Student: The target is late blight resistance protein-like protein R1A-3, from Forsythieae.

Target sequence: MSPNTALVSLFIFDSVLDDLMHLINNNSDRIVDVNDQIVMLHEELMLLGSSVTDIAVQQEAGHEDILIRAVDIAYEVEYVINSFPPVWYLTLRLPQLIEKIQLIRMSILEIKNKIYVAGVPRTFKISR

Starting minibinder: NSRRRKKIEELFKFLREFLSDKHRDKFNELKEEFKSIADDDDDDDEEDYEKLWRKLFELLREIFKDQ

Modelled complex:
């Protein structure tokens, strides 16, 4: 993994986050029924982007798959919102996208915890 | 229109820093497409910029996977 990975991921996530804000600001009447879900998607994607960038900056081998999966979700979000879909489709897709992001964020968090406990195994509580 | 054109300009500037030989021909093809749209006497074809953006974003995703 190269130092460019963090910069590219940051650009990708910032671009999709900007598209989400544009949707919120310029389509409020069309998306009123899913507005809270789009705001949540924006927050979840922002946190995912930060987590991906943190892992990418560390340049540790073995995490390429999770980083690629995270960027693919960002691309999926961009495709869904920029295809200008009907609201019923958003009602169906937004929970799925949010769940995918949350699962990947949890996987990245576990990786970060293992990195910080290098050399000394620790028992971690299963959260929630 | 102005929003998407500016994002495209920023993306081209950004991609120049990370361009590998594998992606160079595609990058140059898209840059010529951008010049063609931009040279059309300030006629902003919002649809053309959106199509170009999608192509560029896909290229960026592929560059990320190769990193």
């Amino acid at each position: 993994m190269s130092p460019n990975t963090a910069l590219v991921s940051l650009f990708i996530f910032d671009s999709v986050l900007d598209d989400l804000m544009h949707l919120i600001n310029n389509n409020s009447d069309r998306i009123v029924d899913v507005n809270d879900q789009i705001v949540m998607l924006h927050e979840e994607l922002m946190l995912l982007g930060s987590s991906v960038t943190d892992i990418a900056v560390q340049q540790e081998a073995g995490h390429e798959d999770i980083l690629i999966r995270a960027v693919d979700i960002a691309y999926e979000v961009e495709y869904v919102i920029n295809s200008f879909p009907p609201v019923w489709y958003l009602t169906l897709r937004l929970p799925q996208l949010i769940e995918k992001i949350q699962l990947i964020r949890m996987s990245i968090l576990e990786i970060k915890n293992k990195i910080y406990v290098a050399g000394v195994p620790r028992t971690f509580k299963i959260s929630r | 229109n102005s929003r998407r054109r500016k994002k495209i300009e920023e993306l081209f500037k950004f991609l120049r820093e990370f361009l590998s030989d594998k992606h160079r021909d595609k990058f140059n093809e898209l840059k010529e497409e951008f010049k063609s749209i931009a040279d059309d006497d300030d006629d902003d074809d919002e649809e053309d910029y959106e199509k170009l953006w999608r192509k560029l974003f896909e290229l960026l995703r592929e560059i990320f996977k190769d990193q």

The structures and binding effects are all predicted rather than measured, and could be mistaken.

Is Phe64Pro, in the binder's third helix, harmful or helpful?

Tutor: Harmful, the prediction says, so the starting design remains the parent. Phe64 nestles among the target's Thr5, Val8, Ser9, Ile12, Leu67, Ile68 and Val71. With proline, the binder sits differently and this position only grazes target Asn4. Proline probably both vacates a greasy pocket and disturbs the helix.

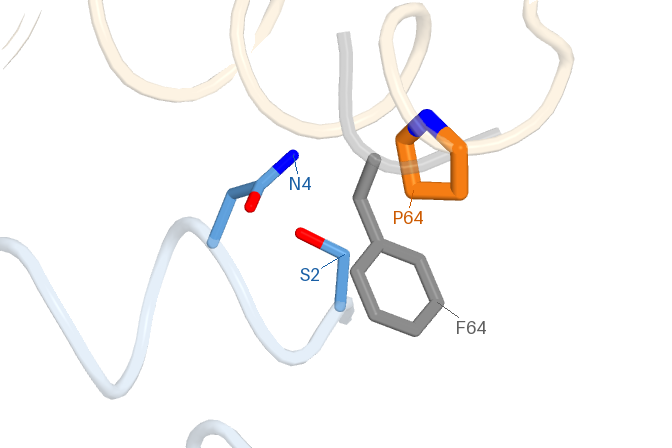
Phe64Pro near target Ser2 and Asn4, with the old binder laid onto the new pose, the old side chain gray, the new one orange and target residues blue. In every panel, a dashed line is a polar contact in that particular model; a bond that most other predictions lack is treated as absent in the text.

Student: Following Phe57Pro, in the same helix, how does the binder compare with the parent?

Tutor: It is predicted to bind worse. Phe57 lies against the target's Ile12, Val16, Tyr75 and Glu78, whereas the variant cannot be placed reliably. Proline lacks both the aromatic ring and the backbone NH that a helix uses for hydrogen bonding, and either loss could matter.

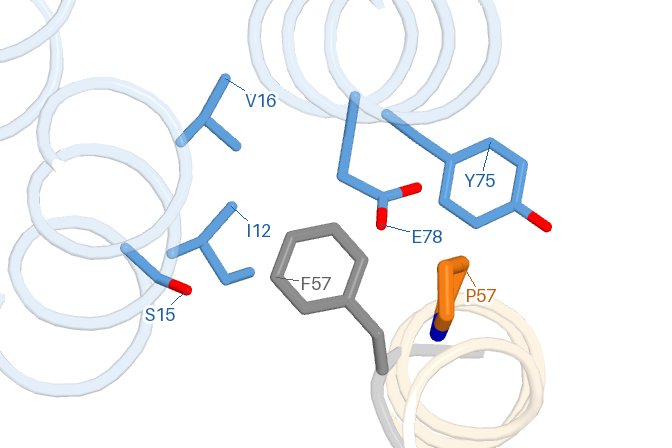
Phe57Pro laid onto the earlier pose, beside target Ile12, Val16, Tyr75 and Glu78.

Student: Would the Leu60Tyr variant be preferred over the parent?

Tutor: No, the parent is expected to bind far better. Leu60, on the third helix, meets the target's Val8, Phe11 and Ile12. No dependable pose emerges with tyrosine, which may be too bulky or polar for this hydrophobic spot.

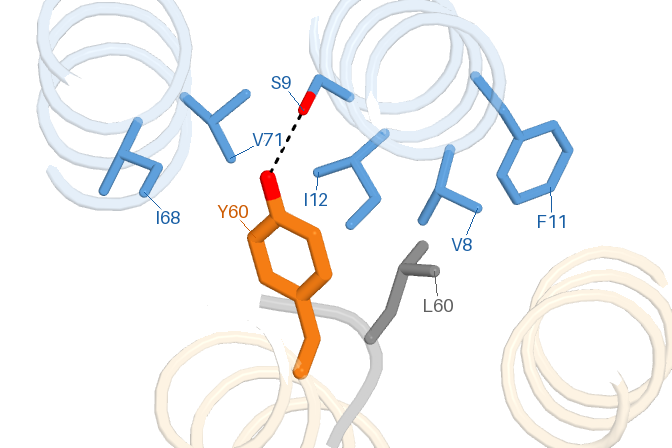
Leu60Tyr with target Val8, Phe11 and Ile12.

Student: Should Phe18Leu, in the first helix, be avoided?

Tutor: Not necessarily; it is neutral in the prediction, and the parent stays. Phe18 touches the target's Asn4 and Leu7, while leucine reaches only Asn4. That Leu7 contact seems dispensable.

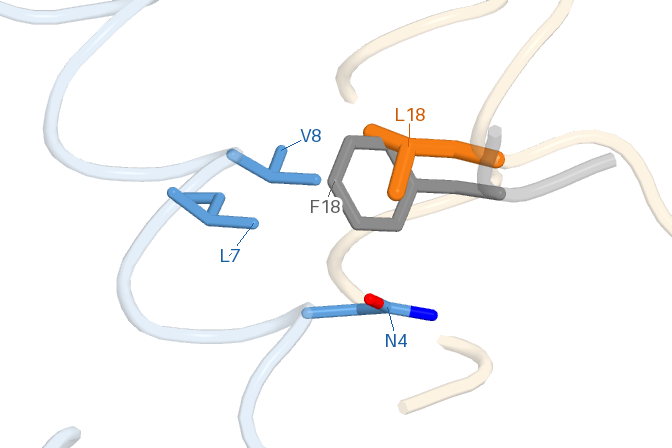
Phe18Leu with target Asn4, Leu7 and Val8.

Student: Is Arg3Tyr harmful or helpful?

Tutor: Helpful, with a large predicted gain, so this variant becomes the parent. Arg3, early in the first helix, forms salt bridges with the target's Asp18 and Asp19 and rests against its His22. Tyrosine keeps the His22 contact and hydrogen bonds to the backbone of both aspartates and the side chain of Asp19. A rigid ring tipped with a hydroxyl may fit here better than a flexible charge.

Elsewhere, binder Phe57 gains target Ser15 and binder Gln67 gains target Asn4, while binder Lys7 loses its bonds to target Ser15 and Asp19, so the benefit may not be entirely local.

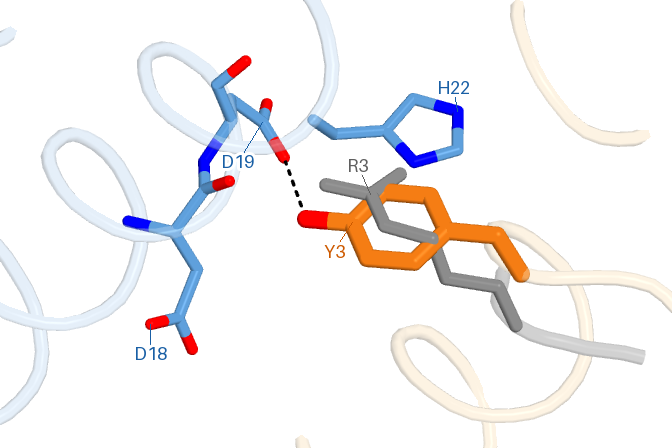
Arg3Tyr with target Asp18, Asp19 and His22.

Student: After Glu50Lys, how does binding compare with the parent's?

Tutor: It is computed to be comparable, and the edit is not kept. Glu50, on the third helix, only brushes target Asn82, and lysine brushes that residue and target Phe84. The position is probably too peripheral for a charge reversal to matter.

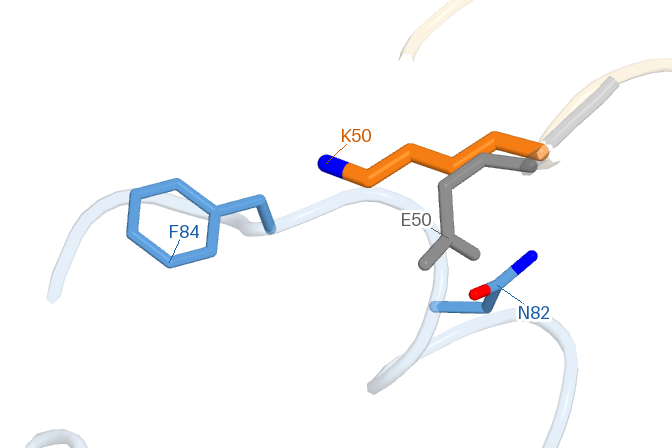
Glu50Lys with target Asn82 and Phe84.

Student: Would Phe57His be preferred for engaging the target?

Tutor: No, the parent has the better predicted binding. Histidine hydrogen bonds to the target's Ser15 and Tyr75 but gives up phenylalanine's packing against Ile12, Val16 and Glu78. Binder Trp53 also loses target Ser15. The new polar bonds apparently do not repay the lost hydrophobic contact.

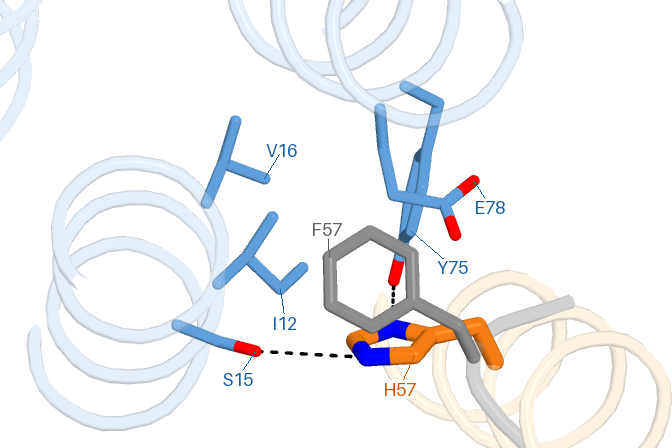
Phe57His with target Ile12, Ser15, Val16, Tyr75 and Glu78.

Student: Should Phe14Trp be avoided?

Tutor: Yes, predicted binding drops. Phe14, on the first helix, sits against the target's Val8 and Phe11. Tryptophan keeps both and adds target Leu7, so the contacts do not explain the decline. Touching more of the target is no guarantee of a better fit.

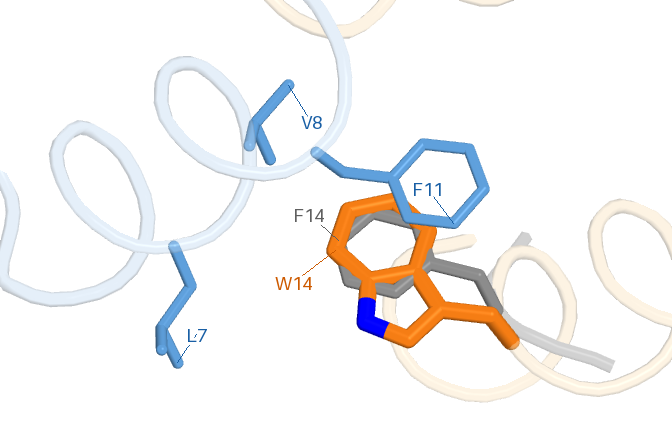
Phe14Trp with target Leu7, Val8 and Phe11.

Student: Does Gln67Leu, at the binder's tail, harm or help?

Tutor: Neither, going by the prediction, so glutamine stays. It hydrogen bonds to the target's Ser2 and Asn4 and leans on Asn4 and Thr5. Leucine instead packs against target Asn4 and Val8, perhaps an even trade of polar bonds for nonpolar contact.

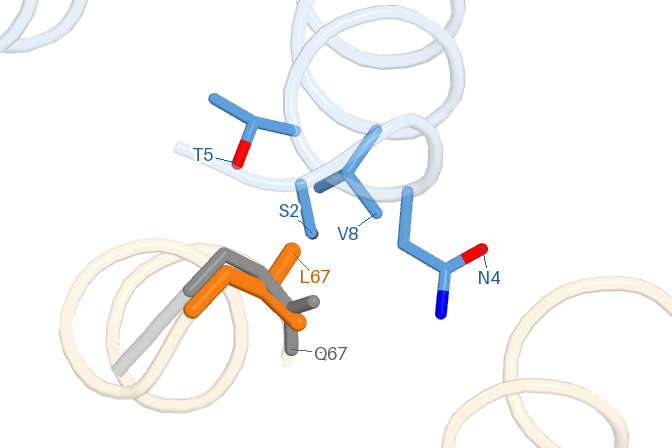
Gln67Leu with target Ser2, Asn4, Thr5 and Val8.

Student: Following Glu58Gln, how does the variant compare with the parent?

Tutor: It is expected to bind about as well and is not adopted. Either side chain at this third-helix position only skims target Tyr75, so the negative charge seems to contribute little.

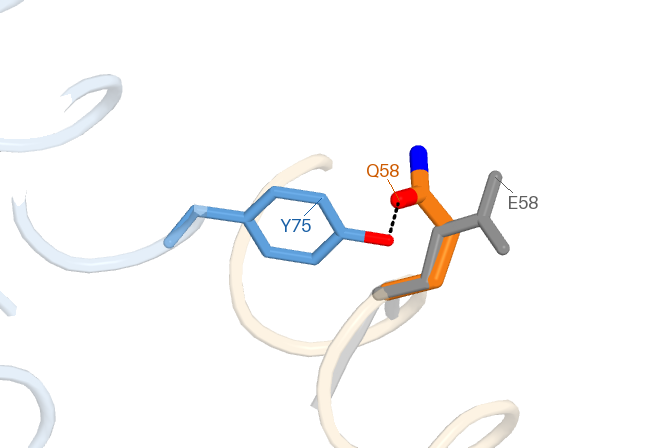
Glu58Gln with target Tyr75.

Student: Would the Lys65His variant be preferred?

Tutor: No; neither is predicted to bind better. Near the end of the third helix, lysine's salt bridge with target Asp72 becomes a hydrogen bond from histidine. Either polar partner appears adequate.

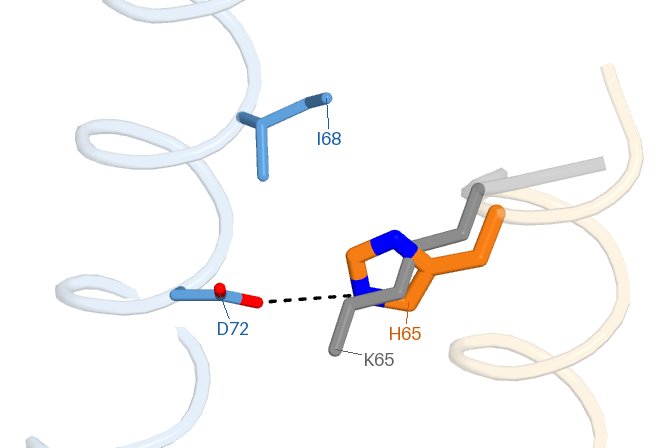
Lys65His with target Ile68 and Asp72.

Student: Should Arg4Met be avoided?

Tutor: Yes, computed binding falls sharply. Arg4, on the first helix, forms a salt bridge with target Asp19, while uncharged methionine finds no lasting contact. Binder Lys7 switches from target Asp18 to Asp19, and binder Tyr3 loses its bond to the Asp19 backbone. Arginine may help organize the whole network on this acidic patch.

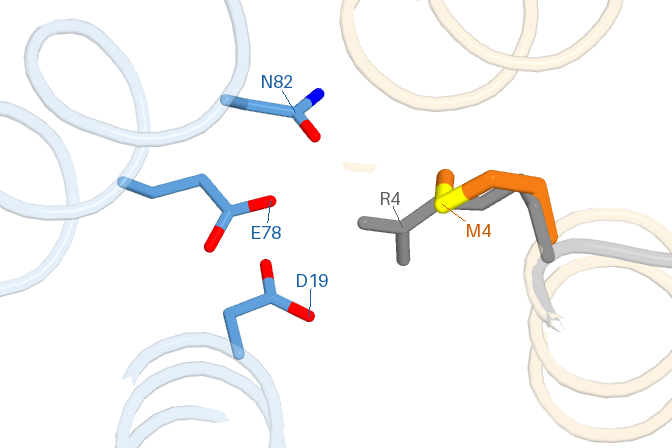
Arg4Met with target Asp19, Glu78 and Asn82.

Student: Is Phe64Met harmful or helpful?

Tutor: Very harmful, as modelled. Methionine retains the target's Thr5, Val8, Ile68 and Val71 but loses Ser9, Ile12 and Leu67. Being hydrophobic seems insufficient here: a thin, flexible chain probably fills the pocket less well than a broad ring.

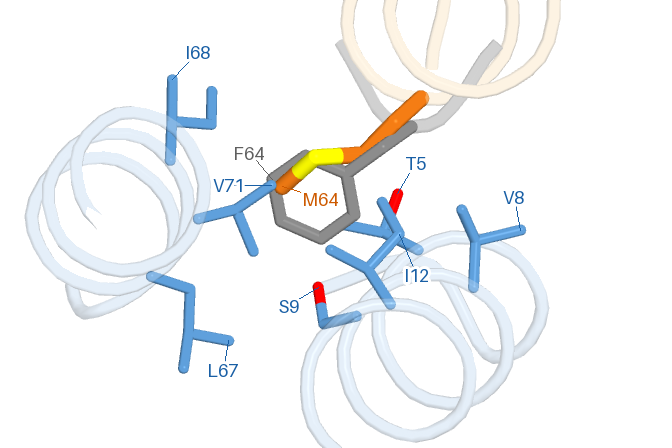
Phe64Met with target Thr5, Val8, Ser9, Ile12, Leu67, Ile68 and Val71.

Student: With Gln67Lys, how does the binder compare with the parent?

Tutor: It is predicted to bind far worse. Glutamine's contacts with target Ser2, Asn4 and Thr5 vanish, and lysine settles on nothing. Binder Phe18 also loses target Val8, and binder Phe57 loses target Ser15. Since leucine is tolerated, the trouble may be the added charge or the loss of all contact, more than the missing hydrogen bonds.

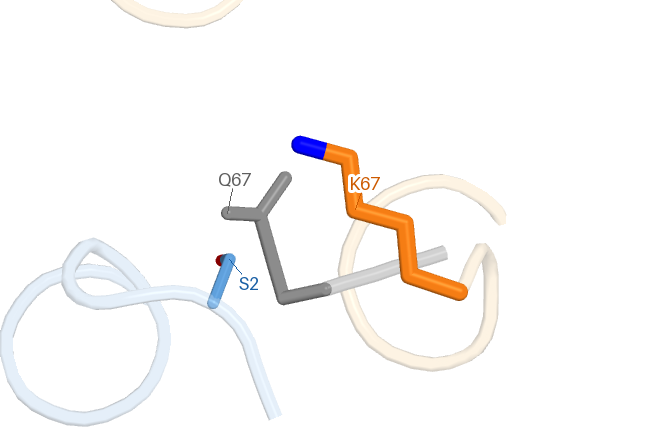
Gln67Lys near target Ser2, with the old binder laid onto the new pose.

Student: Would Tyr3Asn be preferred over the parent?

Tutor: No, the parent is computed to bind much better. Asparagine only grazes the target's Asp18 and His22, without tyrosine's hydrogen bonds to Asp18 and Asp19. Distant contacts go too, including binder Phe64's with target Ile12. Asparagine can donate hydrogen bonds, but is probably too short to make them here.

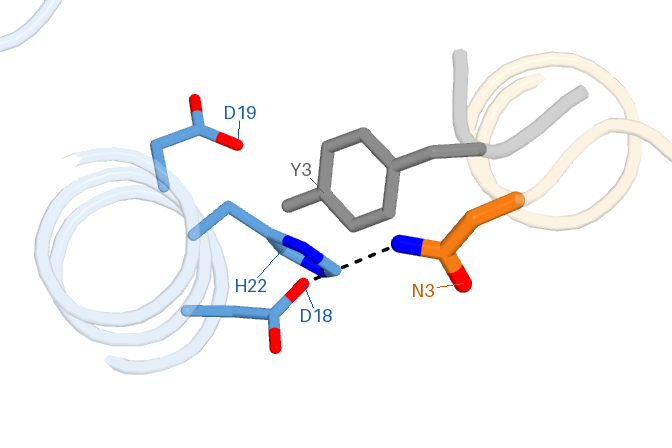
Tyr3Asn with target Asp18, Asp19 and His22.

Student: Should Phe57Tyr be avoided?

Tutor: Yes, expected binding drops steeply. The ring still meets the target's Ile12, Val16, Tyr75 and Glu78, losing Ser15 and adding a hydrogen bond to the Ile12 backbone. That hardly explains so large a drop. Taken with histidine, it suggests a snug site that accommodates polar groups poorly.

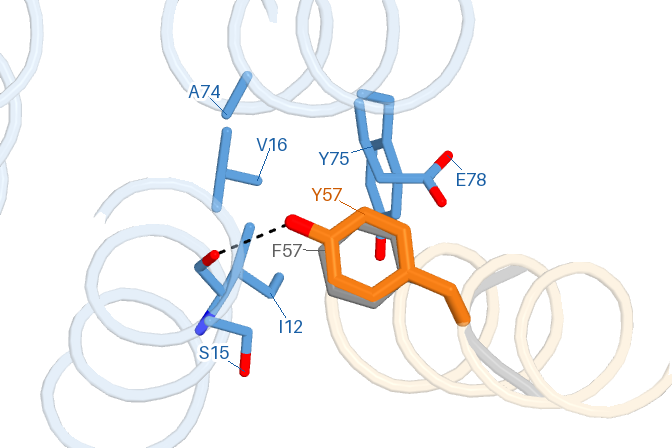
Phe57Tyr with target Ile12, Ser15, Val16, Ala74, Tyr75 and Glu78.

Student: Is Arg4His harmful or helpful?

Tutor: Harmful, by a wide predicted margin. Histidine hydrogen bonds to target Asn82 in place of the salt bridge with target Asp19, and binder Lys7 shifts from target Asp18 to Ser15 and Asp19. As with methionine, that shift does not compensate, which suggests arginine's charge and reach matter.

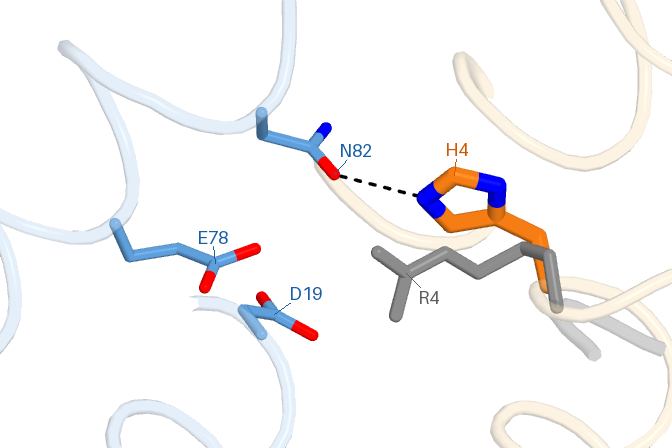
Arg4His with target Asp19, Glu78 and Asn82.

Student: Following Phe64Tyr, how does the binder compare with the parent?

Tutor: It is predicted to bind better and becomes the parent. Tyrosine keeps the target's Thr5, Val8, Ser9, Ile12 and Val71 while releasing Leu67 and Ile68, and binder Glu58 now rests against target Tyr75. The aromatic ring, absent with methionine and proline, is preserved. No hydrogen bond appears for the hydroxyl, though, so the source of the gain is unclear.

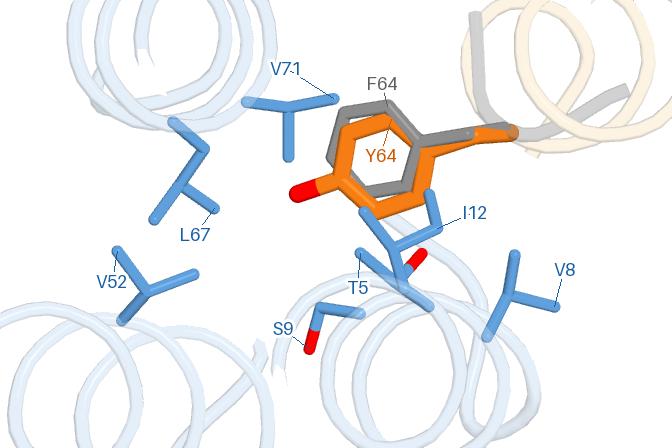
Phe64Tyr with target Thr5, Val8, Ser9, Ile12, Val52, Leu67 and Val71.

Student: Would the Trp53Ile variant be preferred over this parent?

Tutor: No, the parent's modelled binding is far better. Trp53, on the third helix, lies against target Ser15 and hydrogen bonds to target Glu78. Isoleucine, smaller and lacking the ring NH, scarcely reaches target Glu78 and Asn82. Salt bridges from binder Arg4, Lys7 and Arg54 to target Asp19, Asp18 and Glu78, respectively, also disappear, so tryptophan may help seat both helices.

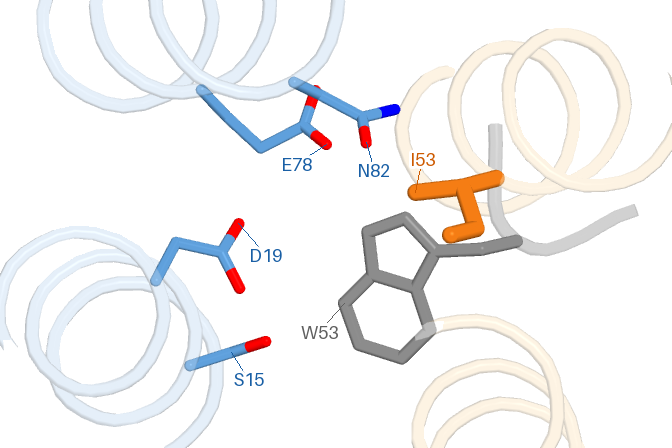
Trp53Ile with target Ser15, Asp19, Glu78 and Asn82.

Student: Which design is best overall?

Tutor: The one carrying Arg3Tyr and Phe64Tyr. It has a confidently modelled interface and is predicted to bind far better than the start.

Final sequence: NSYRRKKIEELFKFLREFLSDKHRDKFNELKEEFKSIADDDDDDDEEDYEKLWRKLFELLREIYKDQ

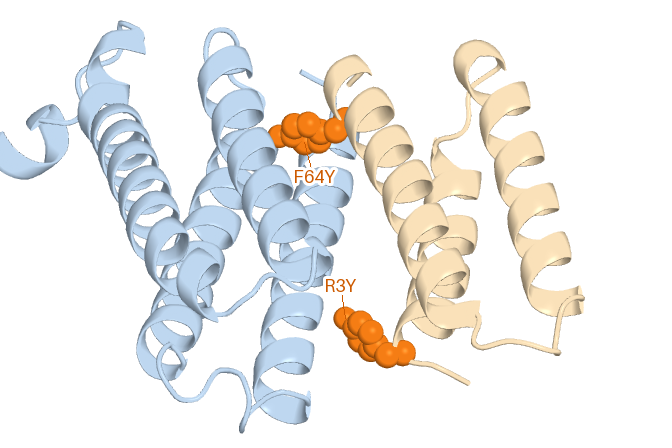
The whole final complex, with the target pale blue, the binder pale orange and the side chains from Arg3Tyr and Phe64Tyr as orange spheres.

Student: What does this target want from a binder?

Tutor: The predictions favor a hydrophobic face across the first and third helices, covering the target's Val8, Phe11 and Ile12. On the binder, that means phenylalanine at 14 and 57, leucine at 60, and an aromatic ring at 64, preferably tyrosine. Beside that face, they favor binder Tyr3 and positively charged Arg4 at the target's Asp18 and Asp19 patch, and binder Trp53 donating a hydrogen bond to target Glu78.

Binder positions 18, 50, 58 and 65 each tolerate the one replacement tried, and 67 accepts glutamine or leucine but not lysine. The predictions count against proline in the third helix, larger rings at 14 or 60, polar rings at 57, methionine at 64, and shorter side chains at 3, 4 or 53.